The starting design was a 63-residue minibinder that laid two helices against RsmD, a 16S rRNA methyltransferase from Alphaproteobacteria.

Target: MRIISGQYRGRKLLSPSNQDIRPTSDRMRETMFNILSHAPISLTGANVLDVFAGTGALGLEALSRGAAHVTFFDKHRPSLDLVKRNIALLQAEKKTRIKCVSAPILPRPTAQFNFIFLDPPYNLNVINETIISLKKSGYMAKDCLVIAEYAAANPIEFPDFLKVSTEKTYGEAHFSFLEVIS

Starting binder: GEGEDFEGLTREEYINLLELRYLRSLIPYLEKIEDSDDPEQVEYVKEIIEDFRKDPRFRKYFQ

Computed backbone of the complex, before any changes:
Amino acid sequence: MRIISGQYRGRKLLSPSNQDIRPTSDRMRETMFNILSHAPISLTGANVLDVFAGTGALGLEALSRGAAHVTFFDKHRPSLDLVKRNIALLQAEKKTRIKCVSAPILPRPTAQFNFIFLDPPYNLNVINETIISLKKSGYMAKDCLVIAEYAAANPIEFPDFLKVSTEKTYGEAHFSFLEVIS
Amino acid sequence: GEGEDFEGLTREEYINLLELRYLRSLIPYLEKIEDSDDPEQVEYVKEIIEDFRKDPRFRKYFQ
Repeated sequence: MRIISGQYRGRKLLSPSNQDIRPTSDRMRETMFNILSHAPISLTGANVLDVFAGTGALGLEALSRGAAHVTFFDKHRPSLDLVKRNIALLQAEKKTRIKCVSAPILPRPTAQFNFIFLDPPYNLNVINETIISLKKSGYMAKDCLVIAEYAAANPIEFPDFLKVSTEKTYGEAHFSFLEVIS
Repeated sequence: GEGEDFEGLTREEYINLLELRYLRSLIPYLEKIEDSDDPEQVEYVKEIIEDFRKDPRFRKYFQ
């Protein structure tokens, strides 16, 4: 698993060995960030939240591409320990924060976020509940962009305060790029 | 999944159902963490539940 572009381009990230079987995963991440590079808001200087961090690949790619700060949530402490080690490899501690969080139940926000990534395991049906929690807790900046990944076989109807601006099916995965309407 | 649970709802009814599911997750979560050493999270979850209590749409779930 590698950082694709930006200041950390080509840097190898630590990952569990089973997750190194990932040619589709690397391509999906590349596709997602290529779409983001044409979005109306820029990652440069942005405050980013990775709600289901896993290996941290999404948040660390955003950091590499110019995000000012990335916050990583995950309920699984071994995943957060892996993210912490990857942050240390990149010497990115002062631009990142890690917290053990079981979304959709969130802590009090310390900031509002310009970009929020939602990439939960497909067997969890938590995307819309997490979106409701993020809204009610005040996590979303005025022009926040939410990027949700979910199984293509299980389409999601999002709450009224979000509009799908772009979407893409890639194999069994579907990505929705959601703008806040308010 | 979500598709079948939400079939036939108006968008307002769908949003209310999502908020109710969130409320239903908060109440047992608060019970579990009240014995924990995280008083800031306990206070925050209580604040969120109180916001639901003040909302006419959800008042009936508080007896």

The binder's first helix ran along the target's N125–S137 helix and reached its E157–D160 loop and I105, while the second met the target's L106–R108, K136 and S137. All structures here were modeled, so every binding effect is a prediction rather than a measurement. Each design was built on the best so far, called the baseline, and every replacement was in the binder.

The first design was E2Y+Y29K+E47D. E2 had rested against the target's N125, Y29 against its I105, and E47 had formed a salt bridge with its R108. Predicted binding was greatly diminished, and the model could not place the binder reliably. Lysine may have suited the greasy I105 poorly, and the shorter aspartate may have fallen short of R108.

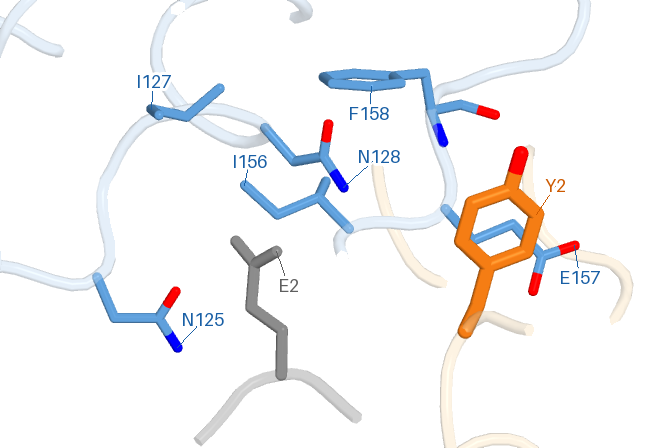
E2Y overlaid on the baseline's pose near the target's N125, N128 and E157, with the old side chain gray, the new one orange and target residues blue. Only one of the repeated predictions is pictured each time, with dashes for its possible hydrogen bonds; the description keeps to bonds found in a majority of the models.

In E2D+L18E+Y44R, E2 changed again. L18 had nestled against the target's N128 and I132, while Y44 had lain over its P107 and R108 and hydrogen-bonded to its S137. Binding was predicted to be much poorer, with no dependable pose. Possible causes were a charge pressed against I132 and repulsion between the new arginine and R108.

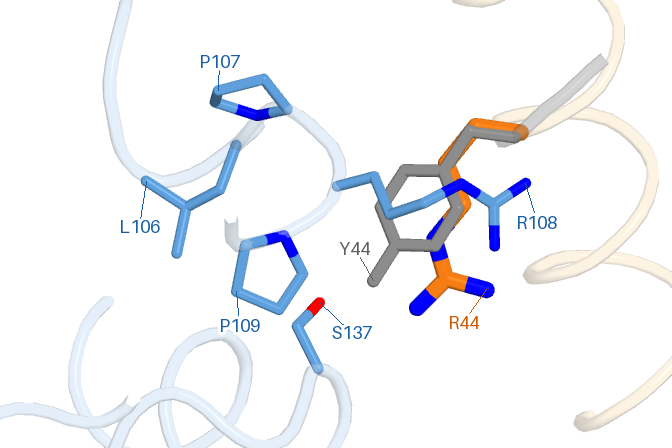
Y44R overlaid on the baseline's pose beside the target's P107, R108 and S137.

Next came G1E+Y14Q+Q41E. G1 had only grazed the target's N125. Y14 had hydrogen-bonded to the target's N128 and E157 backbone, and Q41 to its L106 backbone. This was computed to be a far inferior binder, and its placement was uncertain. Glutamine gave up the ring at position 14, and glutamate, which normally cannot donate a hydrogen bond, may have been a poor partner for L106.

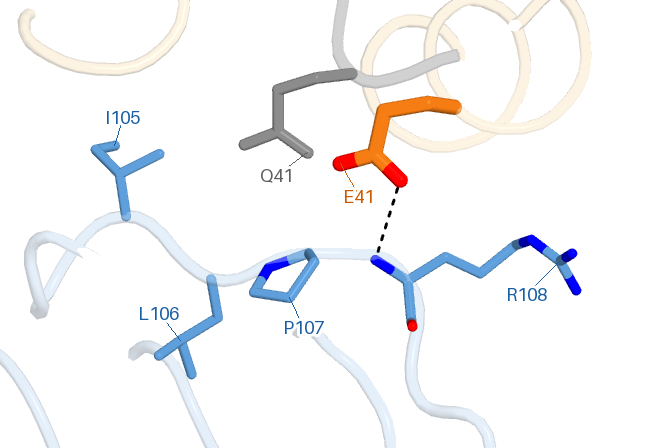
Q41E beside the target's I105, L106, P107 and R108.

R11Y+I15V+Y29E changed the first helix. R11 had made a salt bridge with the target's E157 and a hydrogen bond to its F158 backbone. I15 had touched the target's P159 and D160, and Y29 its I105. The predicted verdict was strongly unfavorable, with no trustworthy arrangement. Removing a positive charge beside the acidic loop and adding a negative one beside I105 may both have hurt.

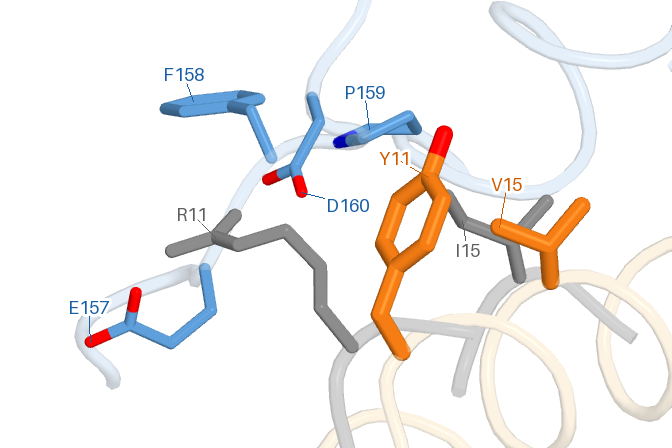
R11Y and I15V near the target's E157, F158, P159 and D160.

L18V+S25V+Q41W replaced the leucine against the target's N128 and I132, a serine brushing its I105, and the glutamine bonded to its L106. The binder was expected to hold the target far less firmly, and it found no clear position. Valine may have been too short at 18, or tryptophan too bulky at 41.

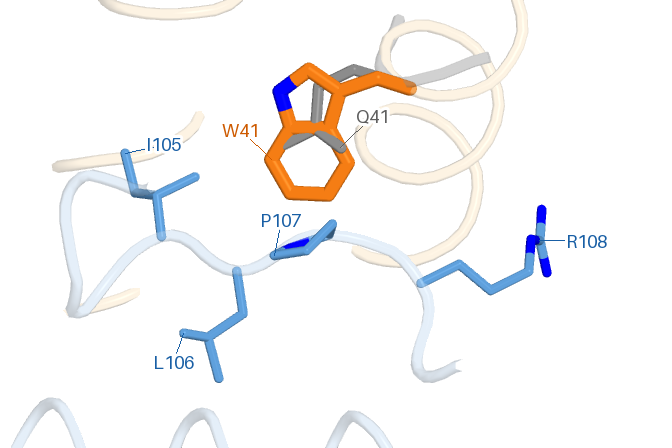
Q41W overlaid on the baseline's pose near the target's I105, L106 and P107.

L18M+E19S+F52L revisited L18 along with E19, which had touched the target's I132 and formed a salt bridge with its K136. F52 had leaned on that same lysine. The prediction came out far behind the baseline, without a reliable pose. Serine and leucine may together have left K136 short of both a countercharge and an aromatic neighbor.

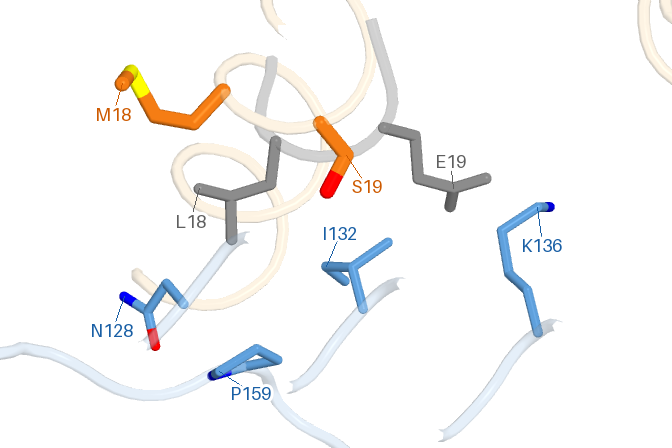
L18M and E19S overlaid on the baseline's pose near the target's N128, I132 and K136.

In E2V+E19I+R21Y, the outgoing residues had contacted the target's N125, its I132 and K136, and its E129, respectively. Modeled binding was sharply diminished, and the binder's position was unresolved. The likely cost was charge complementarity, since E19 had paired with a lysine and R21 had faced a glutamate.

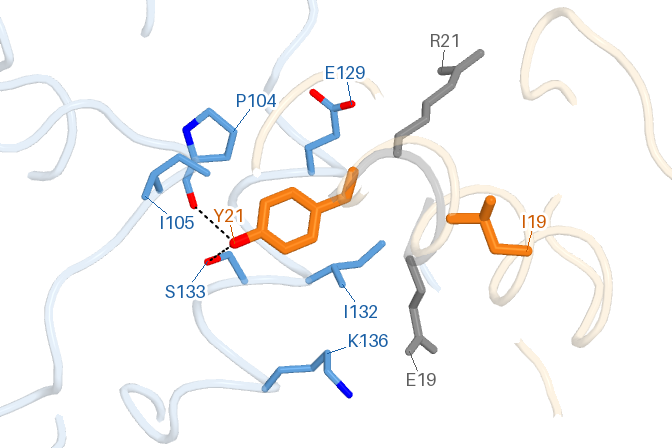
R21Y and E19I near the target's E129, I132 and K136.

Y22I+Q41M changed one residue on each helix. Y22 had hydrogen-bonded to the target's S133 and touched its K136, while Q41 had bonded to its L106 backbone. Binding was predicted to be better, and this design became the baseline.

I22 settled against the target's E129 and I132, and M41 lay along its L106 and P107. Elsewhere, the binder's I15 reached the target's I132, L18 reached E129, and D38 formed a salt bridge with K99, although Y14 lost its contacts with N128 and E157. Closer nonpolar packing seemingly outweighed the lost hydrogen bonds, but neither replacement could be credited alone.

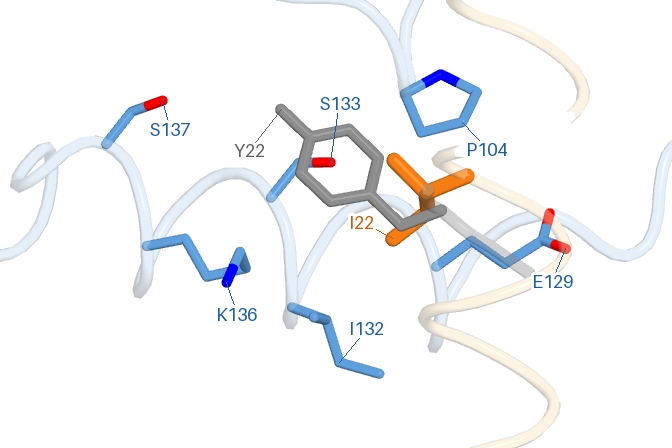
Y22I among the target's E129, I132, S133 and K136.

On that baseline, E19Q+Y29W+F52Y altered the glutamate and phenylalanine at the target's K136 and the tyrosine at its I105. The model rated it a far inferior binder. The pose shifted: Q19 met the target's E93, W29 skimmed its L14 and R85, and Y52 brushed its Q91. The binder's R11 also lost its salt bridge to E157. Neutralizing E19 while enlarging two rings may have spoiled the original fit.

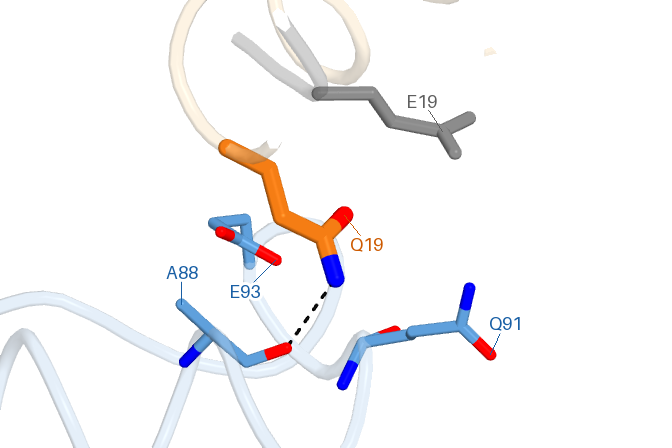
E19Q near the target's A88, Q91 and E93, with the earlier binder overlaid on the new pose.

I15F+M41I exchanged nonpolar residues for others of different shape. I15 had sat against the target's I132 and P159, and M41 against its L106 and P107. The computed verdict was heavily unfavorable, and no pose was convincing. A ring may have crowded position 15, or branched isoleucine may have lacked methionine's flexible reach.

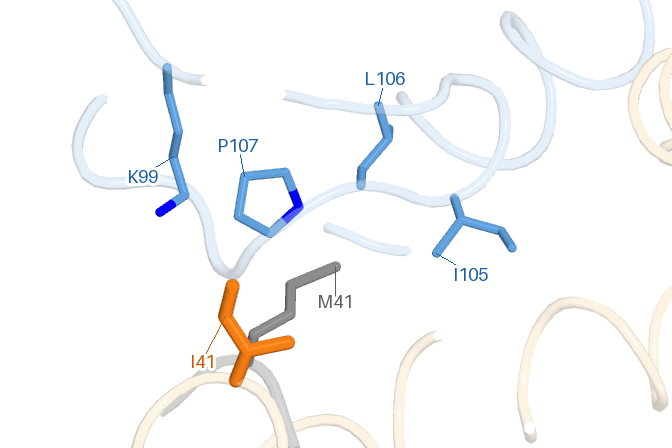
M41I overlaid on the baseline's pose near the target's I105, L106 and P107.

Then came G3D+R11H+Y44F. G3 had no lasting target contact. R11 was by now forming salt bridges with the target's E157 and D160 and bonding to its F158 backbone, and Y44 still touched its P107, R108 and S137. The binder was predicted to hold the target more firmly, so all three replacements joined the baseline.

H11 touched the target's E157, kept the F158 hydrogen bond and made one to D160. F44 gave up the hydrogen bond to the target's S137 but nestled against L106, P107, R108, P109 and S137. The binder's Y14 regained its bond to N128, D38 lost its salt bridge, and D3 made no lasting contact. Shedding the hydroxyl perhaps let the ring sit more snugly in the proline-rich loop, though that change was never isolated.

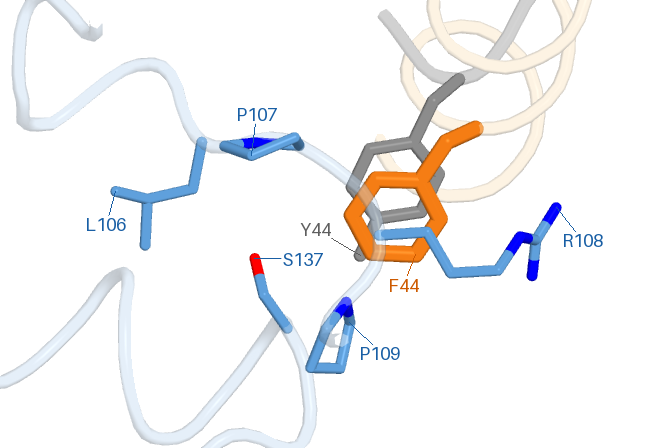
Y44F beside the target's L106, P107, R108, P109 and S137.

Y29R+Y61E replaced two tyrosines: Y29 had covered the target's I105, while Y61 had no regular contact. It was computed to fall well behind the baseline, with no secure placement. Arginine, like the other charged residues tried at 29, was probably a poor cover for isoleucine.

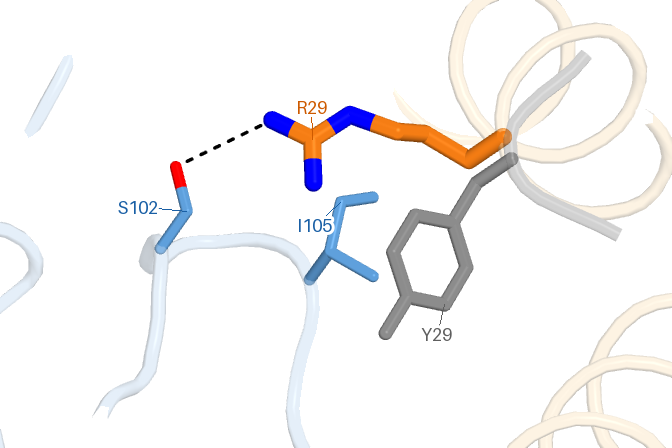
Y29R near the target's S102 and I105.

E2D+D35N+I48L made three conservative changes. Neither E2 nor D35 consistently touched the target in this baseline, and I48 only grazed its K136 and S137. Predicted binding was greatly diminished, and the pose was uncertain. The contacts did not explain so large a loss.

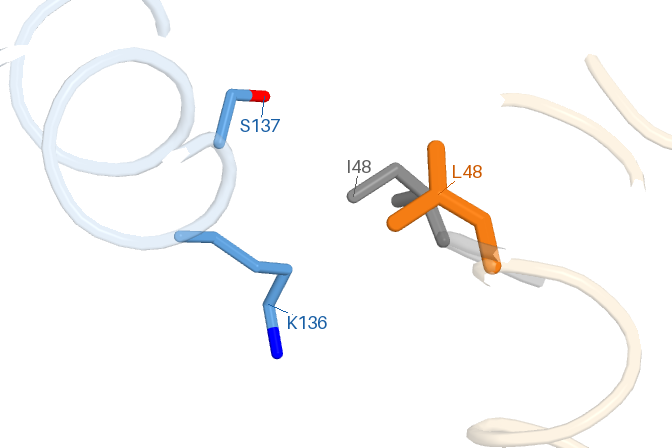
I48L overlaid on the baseline's pose near the target's K136 and S137.

Y14W+M41F enlarged two side chains. Y14 had hydrogen-bonded to the target's N125 and N128, and M41 had lain along its L106 and P107. Binding was expected to be much poorer, and the model settled on no reliable arrangement. Tryptophan lacked the hydroxyl suited to those asparagines, and phenylalanine may have been too rigid at 41.

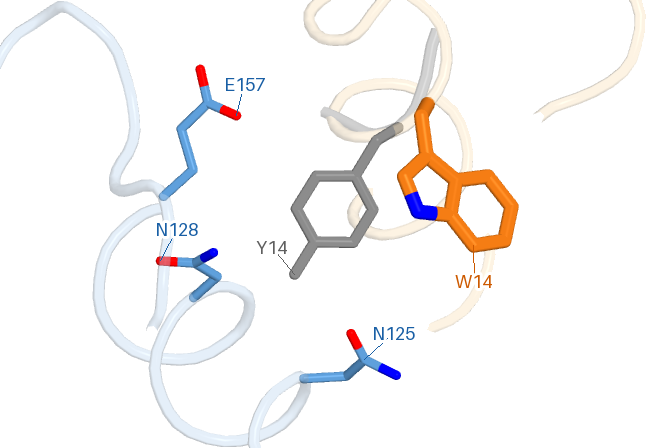
Y14W overlaid on the baseline's pose near the target's N125, N128 and E157.

E19R+E40Q+F52I changed the two residues at the target's K136, plus E40, which had formed a salt bridge with its R108. This was modeled as a far inferior binder with no dependable position. Reversing one charge and neutralizing another probably matched this positive patch badly.

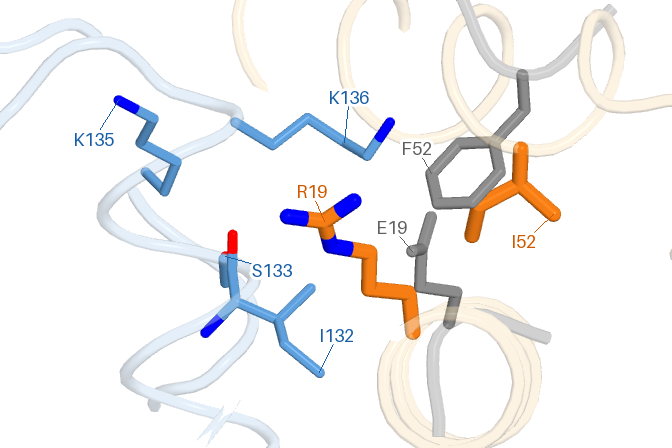
E19R and F52I overlaid on the baseline's pose near the target's I132, S133 and K136.

The best design overall was G3D+R11H+Y22I+Q41M+Y44F, predicted to bind far better than the start and with a confidently modeled interface.

Final binder: GEDEDFEGLTHEEYINLLELRILRSLIPYLEKIEDSDDPEMVEFVKEIIEDFRKDPRFRKYFQ

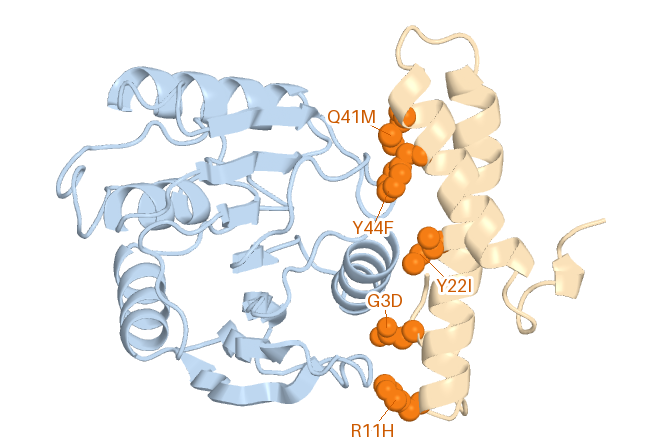
The whole final complex, with the target pale blue, the binder pale orange and side chains that differ from the start as orange spheres.

For this target, the predictions favored a closely fitted nonpolar core. The binder's I15, L18 and I22 surrounded the target's I132, L26 and Y29 covered its I105, and flexible M41 and aromatic F44 lay against its L106–P109 loop. Around that core they favored matched polar partners: E19, with F52 alongside, for the target's K136, E40 and E47 for its R108, R21 for its E129, Y14 for its N125 and N128, and a hydrogen-bonding H11 for its acidic loop.

They disfavored designs that put charges at binder positions 18, 29, 41 or 44, gave up the glutamate at 19, or placed rings or branched side chains at 41. Because replacements always came in groups, these were patterns across designs, and the contribution of any one residue remained uncertain.